The target is a CdiI C-terminal domain-containing protein from Xenorhabdus, or possibly one domain of it: MFNIVTKDSAVKFFGELTLPSSIIIDDFKEEFHLPITYWSLIDYKKSWYNALKEGLHKKNHAALAVSMYDPISVNFIFIWIIYFEGEDVFLQNQTLFIEDCQNFSPSKLNDFIDPRYTETENGDRVSEWSTDINSILEFYKELENSI

The starting design is a 75-residue helical minibinder: MKIEEIKKFIKENAPDNDVEELAIKTVEFMIEEFGEKWKKLSRKIISEYQKSDPVLAQGLALMIHKYEKLEKKNQ

Backbone model:
Amino acid sequence: MFNIVTKDSAVKFFGELTLPSSIIIDDFKEEFHLPITYWSLIDYKKSWYNALKEGLHKKNHAALAVSMYDPISVNFIFIWIIYFEGEDVFLQNQTLFIEDCQNFSPSKLNDFIDPRYTETENGDRVSEWSTDINSILEFYKELENSI
Amino acid sequence: MKIEEIKKFIKENAPDNDVEELAIKTVEFMIEEFGEKWKKLSRKIISEYQKSDPVLAQGLALMIHKYEKLEKKNQ
């Protein structure tokens, strides 16, 4: 099972208007705050949908942004990356620093994602989750119906 | 070591301060701990917290952003 669920009521988080949210990967659940001052919830869903559509077609990856402040003034984006490898998918939580991106565009987040890696330069394992591709396809269908 | 000190500092100061004051205190703490490399090291810390405590990672990243915004206003 894969999902990103959001509450209906906004709260302030470090002075920013956000929706309390959770990412769910099978029996793993993690809470976060989805900022909505720059992107609305529907903007996030459209971005997730388009990232998944492209990644499924190319059979590579989809970058799902879970923080989008104004990219002209804010240098970071928190993303969940879904790597497609046949019947299996692998997921990593990463920070994208915009100053490291050449010709950054929030509509082309997938272009800034490196191929999947499981170890750092020092040989340490990267934190990673996995699920089946049908869990992602169910989420994708749900996004299509809600945008 | 230093990661735990930053975590403790944010948790102890967040409830009682306005956001701009917390941003100043957070960045001043990081400069004191890391010296002139504080910004590069803060990016590593944010990425590590994102894996284990995304709320703190988001809070730290926002504090750095708000500090930089305040610096631009004072130029």

The site is a stretch of strands and loops rich in aromatic residues, including target F13, F14, Y69, F76, F78 and F97. Polar groups such as N93 and the backbones of H33 and S73 accompany them, as do the acidic E16, E30, E99 and D100. The binder meets this surface mainly with helices 3 and 4, while helix 2 reaches target F14. All structures and binding outcomes here are predicted, not measured.

## Step 1: I10A

Binder I10, in helix 1, only grazes target F14. Given I10A, the model expects essentially unaltered binding. Alanine makes no lasting contact with the target, and there was probably little to lose. The starting design remains the incumbent, the best so far and the base for the next edit.

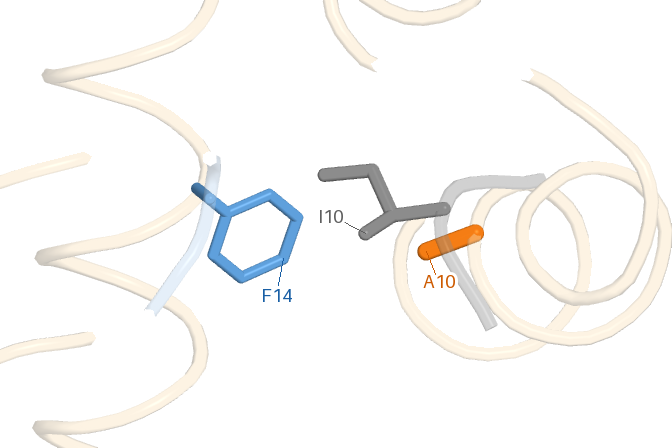
I10A beside target F14, with the old side chain in gray, the new one in orange and target residues in blue. These views use one predicted model apiece and draw its polar contacts as dashes; the text counts only contacts that most of the models share.

## Step 2: L22G

Binder L22, in helix 2, rests against target F14. After L22G, the binder is predicted to bind much as before. Glycine gives up that contact, and binder L62 leaves target E16, but binder I10 now settles against F14, which may compensate. The edit is not kept.

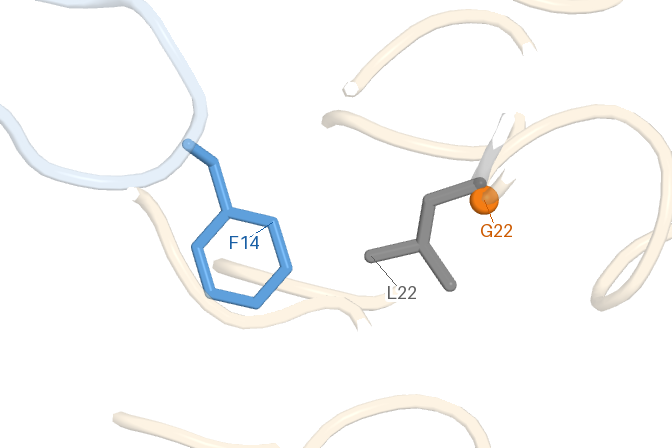
L22G beside target F14.

## Step 3: Q58I

Binder Q58, in helix 4, lies against target F13 and F78 and hydrogen bonds to Y69 and the backbone of H33. The predicted affinity call for Q58I is down. The binder can no longer be placed reliably on the target. Isoleucine is branched near its backbone and has no amide, so it plausibly lacks both the reach and the hydrogen bonding this spot favors. Q58 stays.

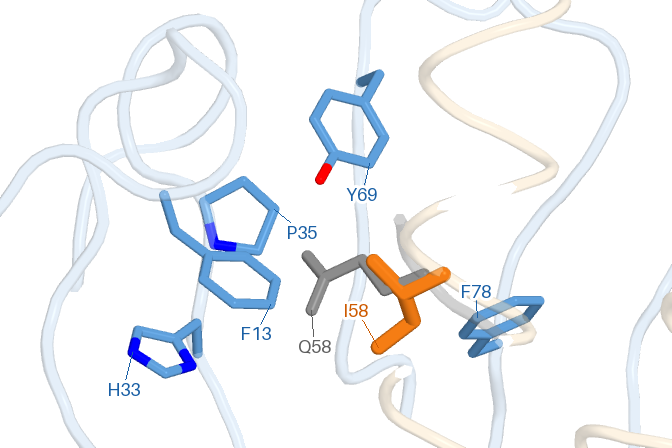
Q58I among target F13, H33, Y69 and F78.

## Step 4: P54R

Binder P54, at the start of helix 4, touches target E30. Against the incumbent, P54R is predicted to leave binding about unchanged. Arginine keeps the E30 contact, extends to target F32 and F78, and hydrogen bonds to N93. Binder Q50 gains a bond to target T95, while binder L62 loses target E16. The contacts don't explain why this brings no gain, and proline stays.

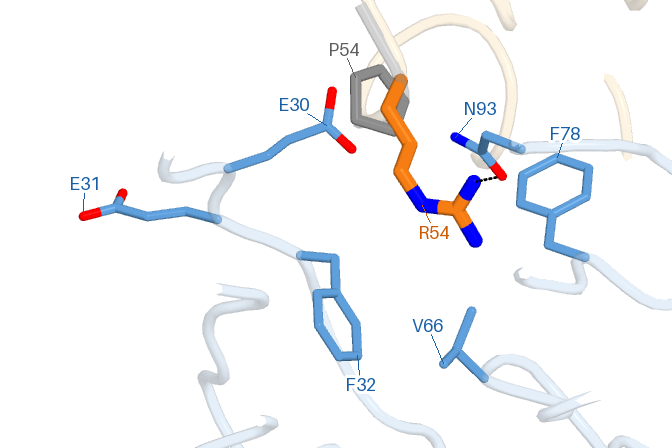
P54R with target E30, F32, F78 and N93.

## Step 5: R43A

Binder R43, in helix 3, leans on target F97 and forms salt bridges with E99 and D100. Given R43A, the model expects diminished binding. It finds no dependable bound arrangement, probably because a methyl group can neither cover the ring nor pair with the acids. The edit is dropped.

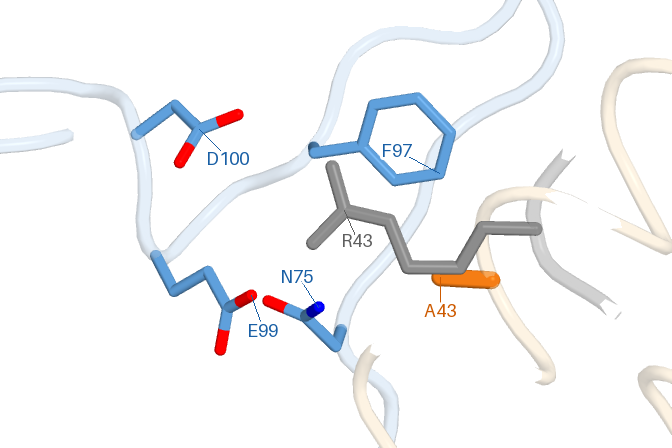
R43A near target F97, E99 and D100.

## Step 6: L62D

Binder L62, in helix 4, nestles among target F13, E16, Y69 and F76. After L62D, the binder is expected to bind more loosely. Its placement becomes uncertain. Burying a carboxylate among aromatic rings means stripping away its water with little in return, which is the likely problem. L62 stays.

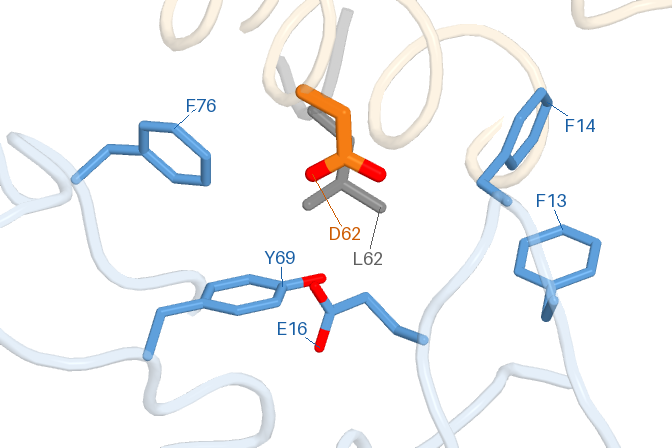
L62D among target F13, F14, E16, Y69 and F76.

## Step 7: V19F, R43K, I46S

Binder V19, in helix 2, touches target F14. In helix 3, R43 engages target F97, E99 and D100, and I46 meets target F78. Predicted affinity for the trio is flagged as lower, and no trustworthy complex emerges. Phenylalanine may crowd its neighbors, lysine keeps the charge but lacks arginine's flat guanidinium group, and serine removes hydrophobic surface. Their effects can't be separated, and none is kept.

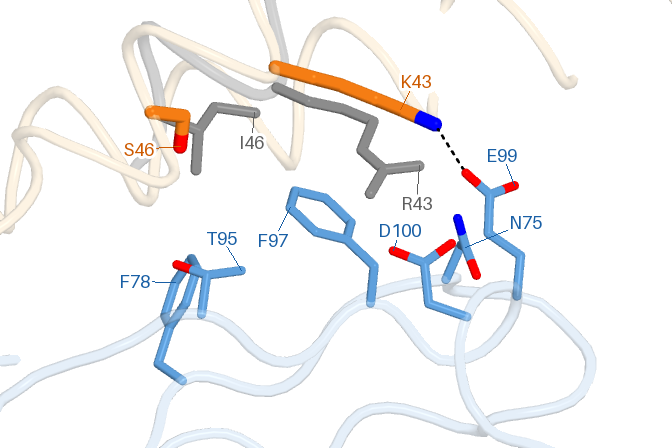
R43K and I46S with target F78, F97, E99 and D100.

## Step 8: I46M

Binder I46, which sits on target F78, now changes alone. Against the incumbent, I46M is predicted to make an equivalent binder. Methionine reaches target F76 and F97 instead. Elsewhere, binder E20 and A23 replace V19 against target F14, binder V55 picks up target H33, and the contacts with target E16 go. This looks like an even trade, so I46 stays.

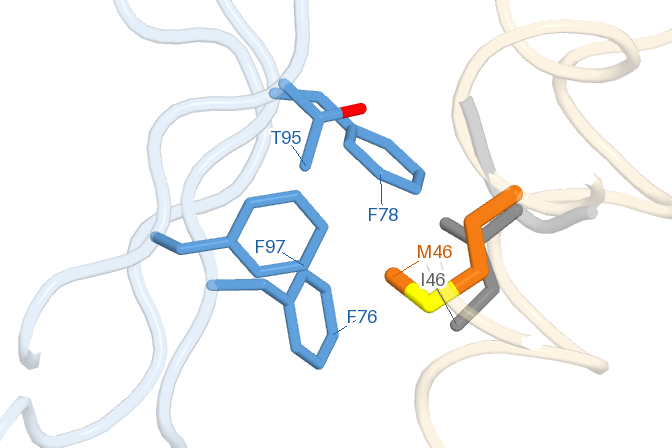
I46M with target F76, F78, T95 and F97.

## Step 9: H65N

Binder H65, in helix 4, lies along target S73 and V74 and hydrogen bonds to the S73 backbone. Given H65N, the model expects greatly improved binding.

Asparagine keeps the V74 contact and bonds to the backbones of both S73 and N75. Its compact amide can donate and accept hydrogen bonds, and seems to fit this loop better than a ring does. Wider shifts may contribute too: binder E20 and A23 meet target F14, and binder Q50 trades a backbone hydrogen bond with target N93 for a bond to T95. The contacts with target E16 disappear, including the salt bridge from binder K66. This design becomes the incumbent.

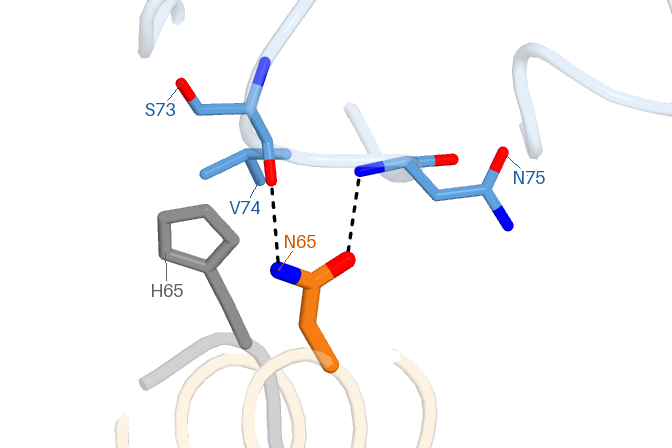
H65N beside target S73, V74 and N75.

## Step 10: R43Y, Q58Y, K69A

Binder R43 pairs with target E99 and D100, Q58 bonds to target H33 and Y69, and K69, in helix 4, now bonds to the target's S73 backbone. After these edits, the binder is predicted to bind far more loosely, with no reliable docking. Tyrosine cannot replace the salt bridges at 43 and may be too bulky at 58, while alanine has no hydrogen-bonding side chain. Any of these could contribute, and the incumbent holds.

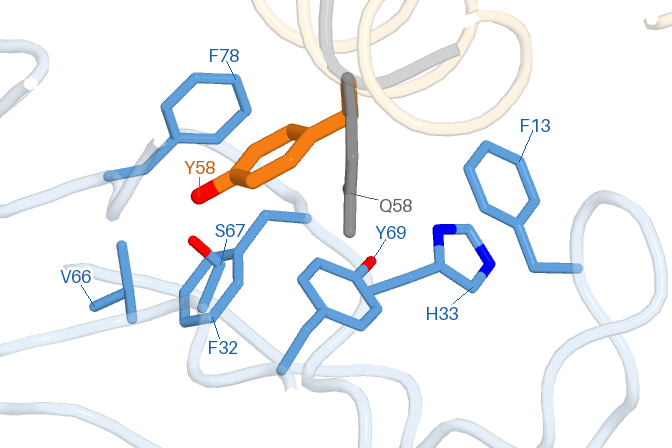
Q58Y among target F13, F32, H33, Y69 and F78.

## Step 11: Q50H, K51N, Q58M

Binder Q50, in helix 3, contacts target F78 and hydrogen bonds to N93, T95 and the Q94 backbone. Its neighbor K51 only brushes target E30 and S127, and binder Q58 bonds to target H33 and Y69. The modelled affinity call for this set is sharply down.

Histidine retains only a contact with N93, although asparagine gains a bond to S127. Methionine still lies against target F13 and F78 but makes neither of glutamine's bonds, and target F14 loses binder E20, A23 and L62. The missing glutamine hydrogen bonds are a plausible cause, though no edit is isolated. All are discarded.

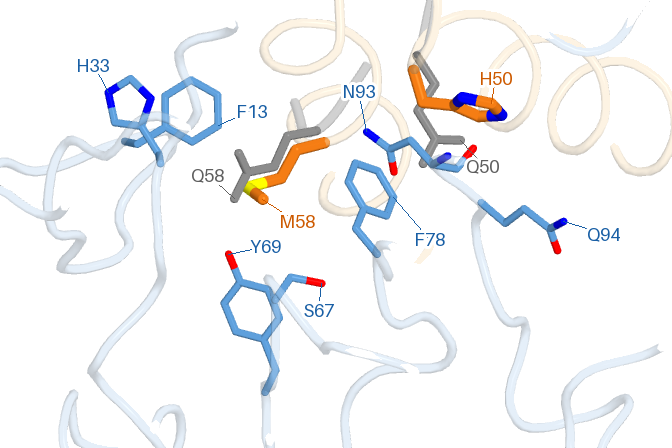
Q58M and Q50H with target F13, H33, Y69, F78, N93 and Q94.

## Step 12: K69N

Binder K69 hydrogen bonds to the backbone of target S73. Against the incumbent, K69N is predicted to make a poorer binder. Asparagine bonds to the same backbone, so the contacts don't account for the drop. Lysine's length or charge may matter, and it stays.

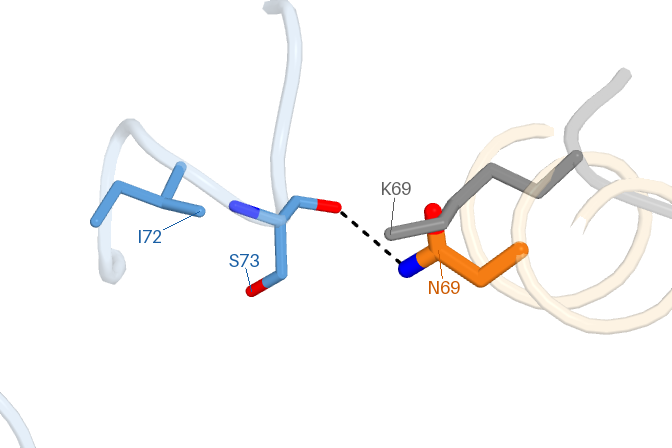
K69N beside target I72 and S73.

## Step 13: V19L, I24Q, V55I

In binder helix 2, V19 touches target F14 and I24 has no persistent target contact. In helix 4, V55 meets target F13 and H33. Given these edits, the model expects improved binding.

L19 spans target F13 and F14, I55 adds target F32, and binder L62 regains a contact with F13. Q24 stays off the interface. Slightly larger aliphatic side chains probably fill space around the rings more fully, but the credit belongs to the set. All three pass into the new incumbent.

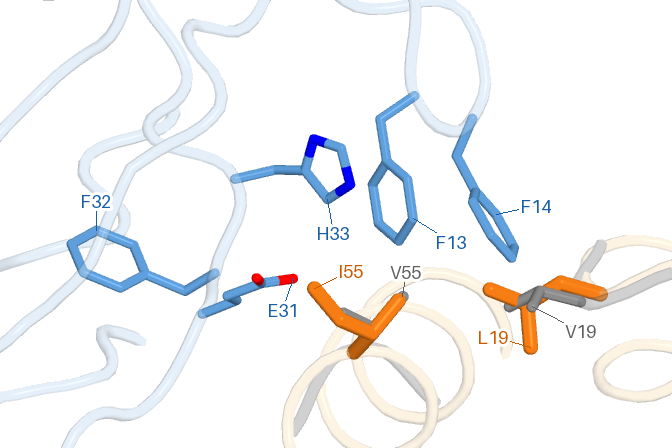
V55I and V19L with target F13, F14, F32 and H33.

## Step 14: P54E

Binder P54 still rests on target E30. After P54E, the binder is predicted to bind tighter. Glutamate reaches target F32 and F78 and hydrogen bonds to N93, despite bringing its negative charge close to E30. Binder Q50, K51 and I55 also gain contacts with target Q94, S127 and E31, respectively.

The added contact may outweigh the repulsion. However, arginine made similar contacts in the starting design without a gain, so reach alone is not the explanation, and the intervening edits may matter. E54 is carried forward.

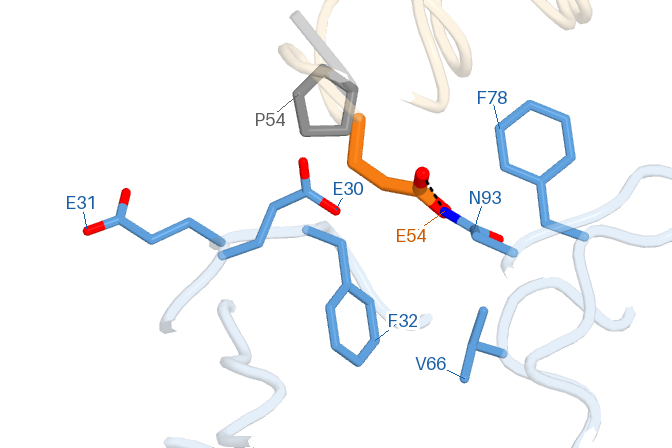
P54E with target E30, F32, F78 and N93.

## Step 15: K51L, D53N, Q58I

Binder K51 now lies against target S127, while D53, in the loop before helix 4, skims target E30. Binder Q58 touches target F13 and bonds to H33 and Y69. Computed affinity for this combination is flagged as much lower.

Neither L51 nor N53 holds a target contact, I58 meets only target F78, and binder E54 comes away from target E30 and F78. Q58I was unfavorable alone in step 3, making it a likely contributor, though the others may add to the loss. The incumbent stands.

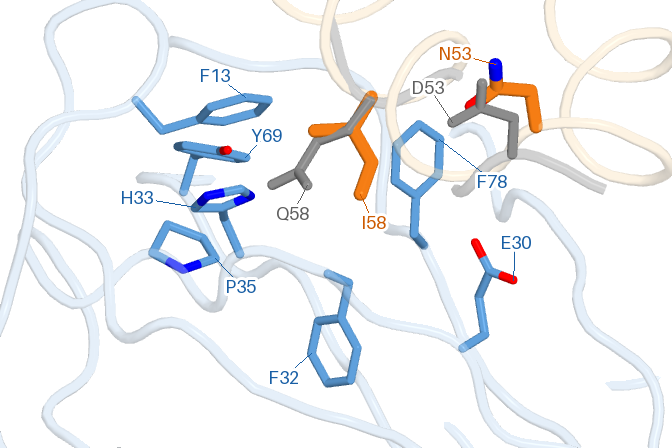
Q58I and D53N with target F13, E30, H33, Y69 and F78.

## Step 16: E54F

Binder E54 contacts target E30, F32 and F78 and bonds to N93. Against the incumbent, E54F is predicted to leave binding roughly where it is. The ring touches all of these plus target V66, shedding both the charge conflict and the hydrogen bond. Binder Q50 gains a bond to the N93 backbone, but binder A57 leaves F78 and binder Q58 loses its bond to target Y69. Gains and losses appear to cancel, and E54 stays.

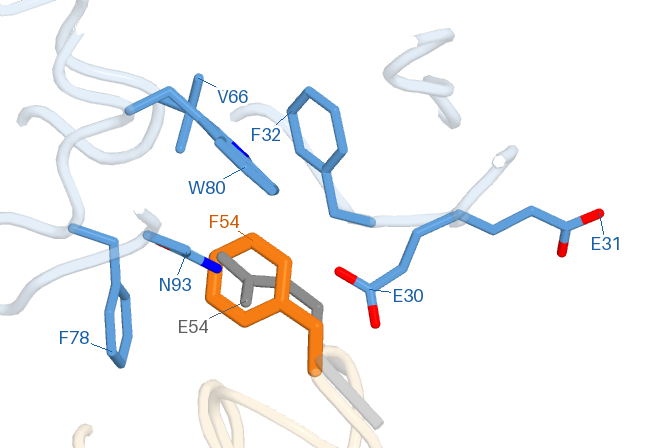
E54F with target E30, F32, V66, F78 and N93.

## Step 17: Q50Y, D53R, A57L

Binder Q50 bonds along target N93, Q94 and T95, D53 is in marginal contact with target E30, and A57, in helix 4, sits against target F78. Given these edits, the model expects greatly diminished binding.

Y50 merely grazes target S127, and L57 has no stable partner. R53 reaches F78 and the Q94 backbone, and binder I46 gains target T95 and F97. Meanwhile binder E54 and I55 lose target F32, and E54 also leaves F78. The added bulk may shift the binder on the strands, though no single edit can be blamed. None is kept.

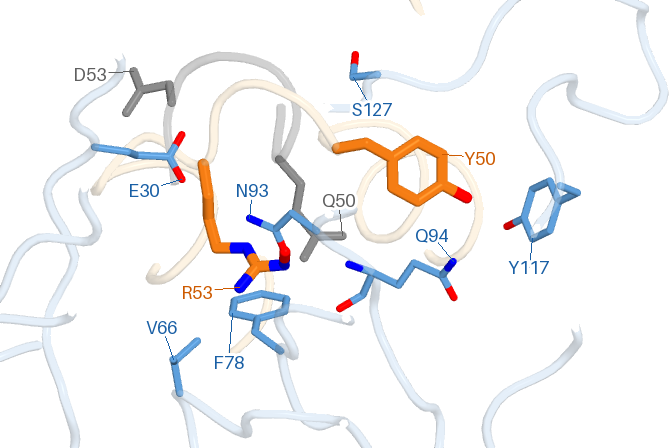
Q50Y and D53R with target E30, F78, N93, Q94 and S127.

## The resulting design

The overall best carries V19L, I24Q, P54E, V55I and H65N. It is predicted to bind far better than the start, with a confidently modelled interface.

Final sequence: MKIEEIKKFIKENAPDNDLEELAQKTVEFMIEEFGEKWKKLSRKIISEYQKSDEILAQGLALMINKYEKLEKKNQ

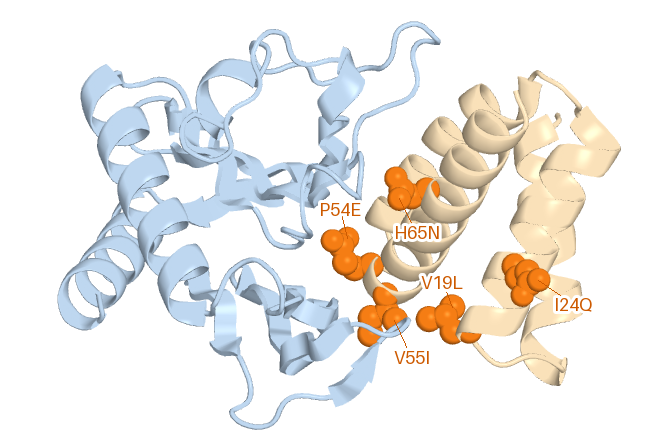
The whole final complex, with the target in pale blue, the binder in pale orange and side chains that differ from the start as orange spheres.

The predictions favor aliphatic side chains over the target's aromatic rings: binder L19, I55, L62 and M63 around target F13 and F14, and binder I46, A57 and A61 around target F76 and F78. Beside these they favor well-placed amides, with Q58 bonding to target H33 and Y69, Q50 to the target strand from N93 to T95, and N65 to the backbone of target S73 and N75. They also favor arginine at binder position 43, facing target E99 and D100, and lysine over asparagine at 69.

There appears to be latitude at binder positions 10 and 22. Methionine is tolerated at 46, glutamate and phenylalanine fare alike at 54, and contact with target E16 looks dispensable. The predictions argue against an acid at 62, against trimming R43, and against trading Q58's amide for a hydrophobic side chain. Rings at 50 also look risky, although they were tried only alongside other edits.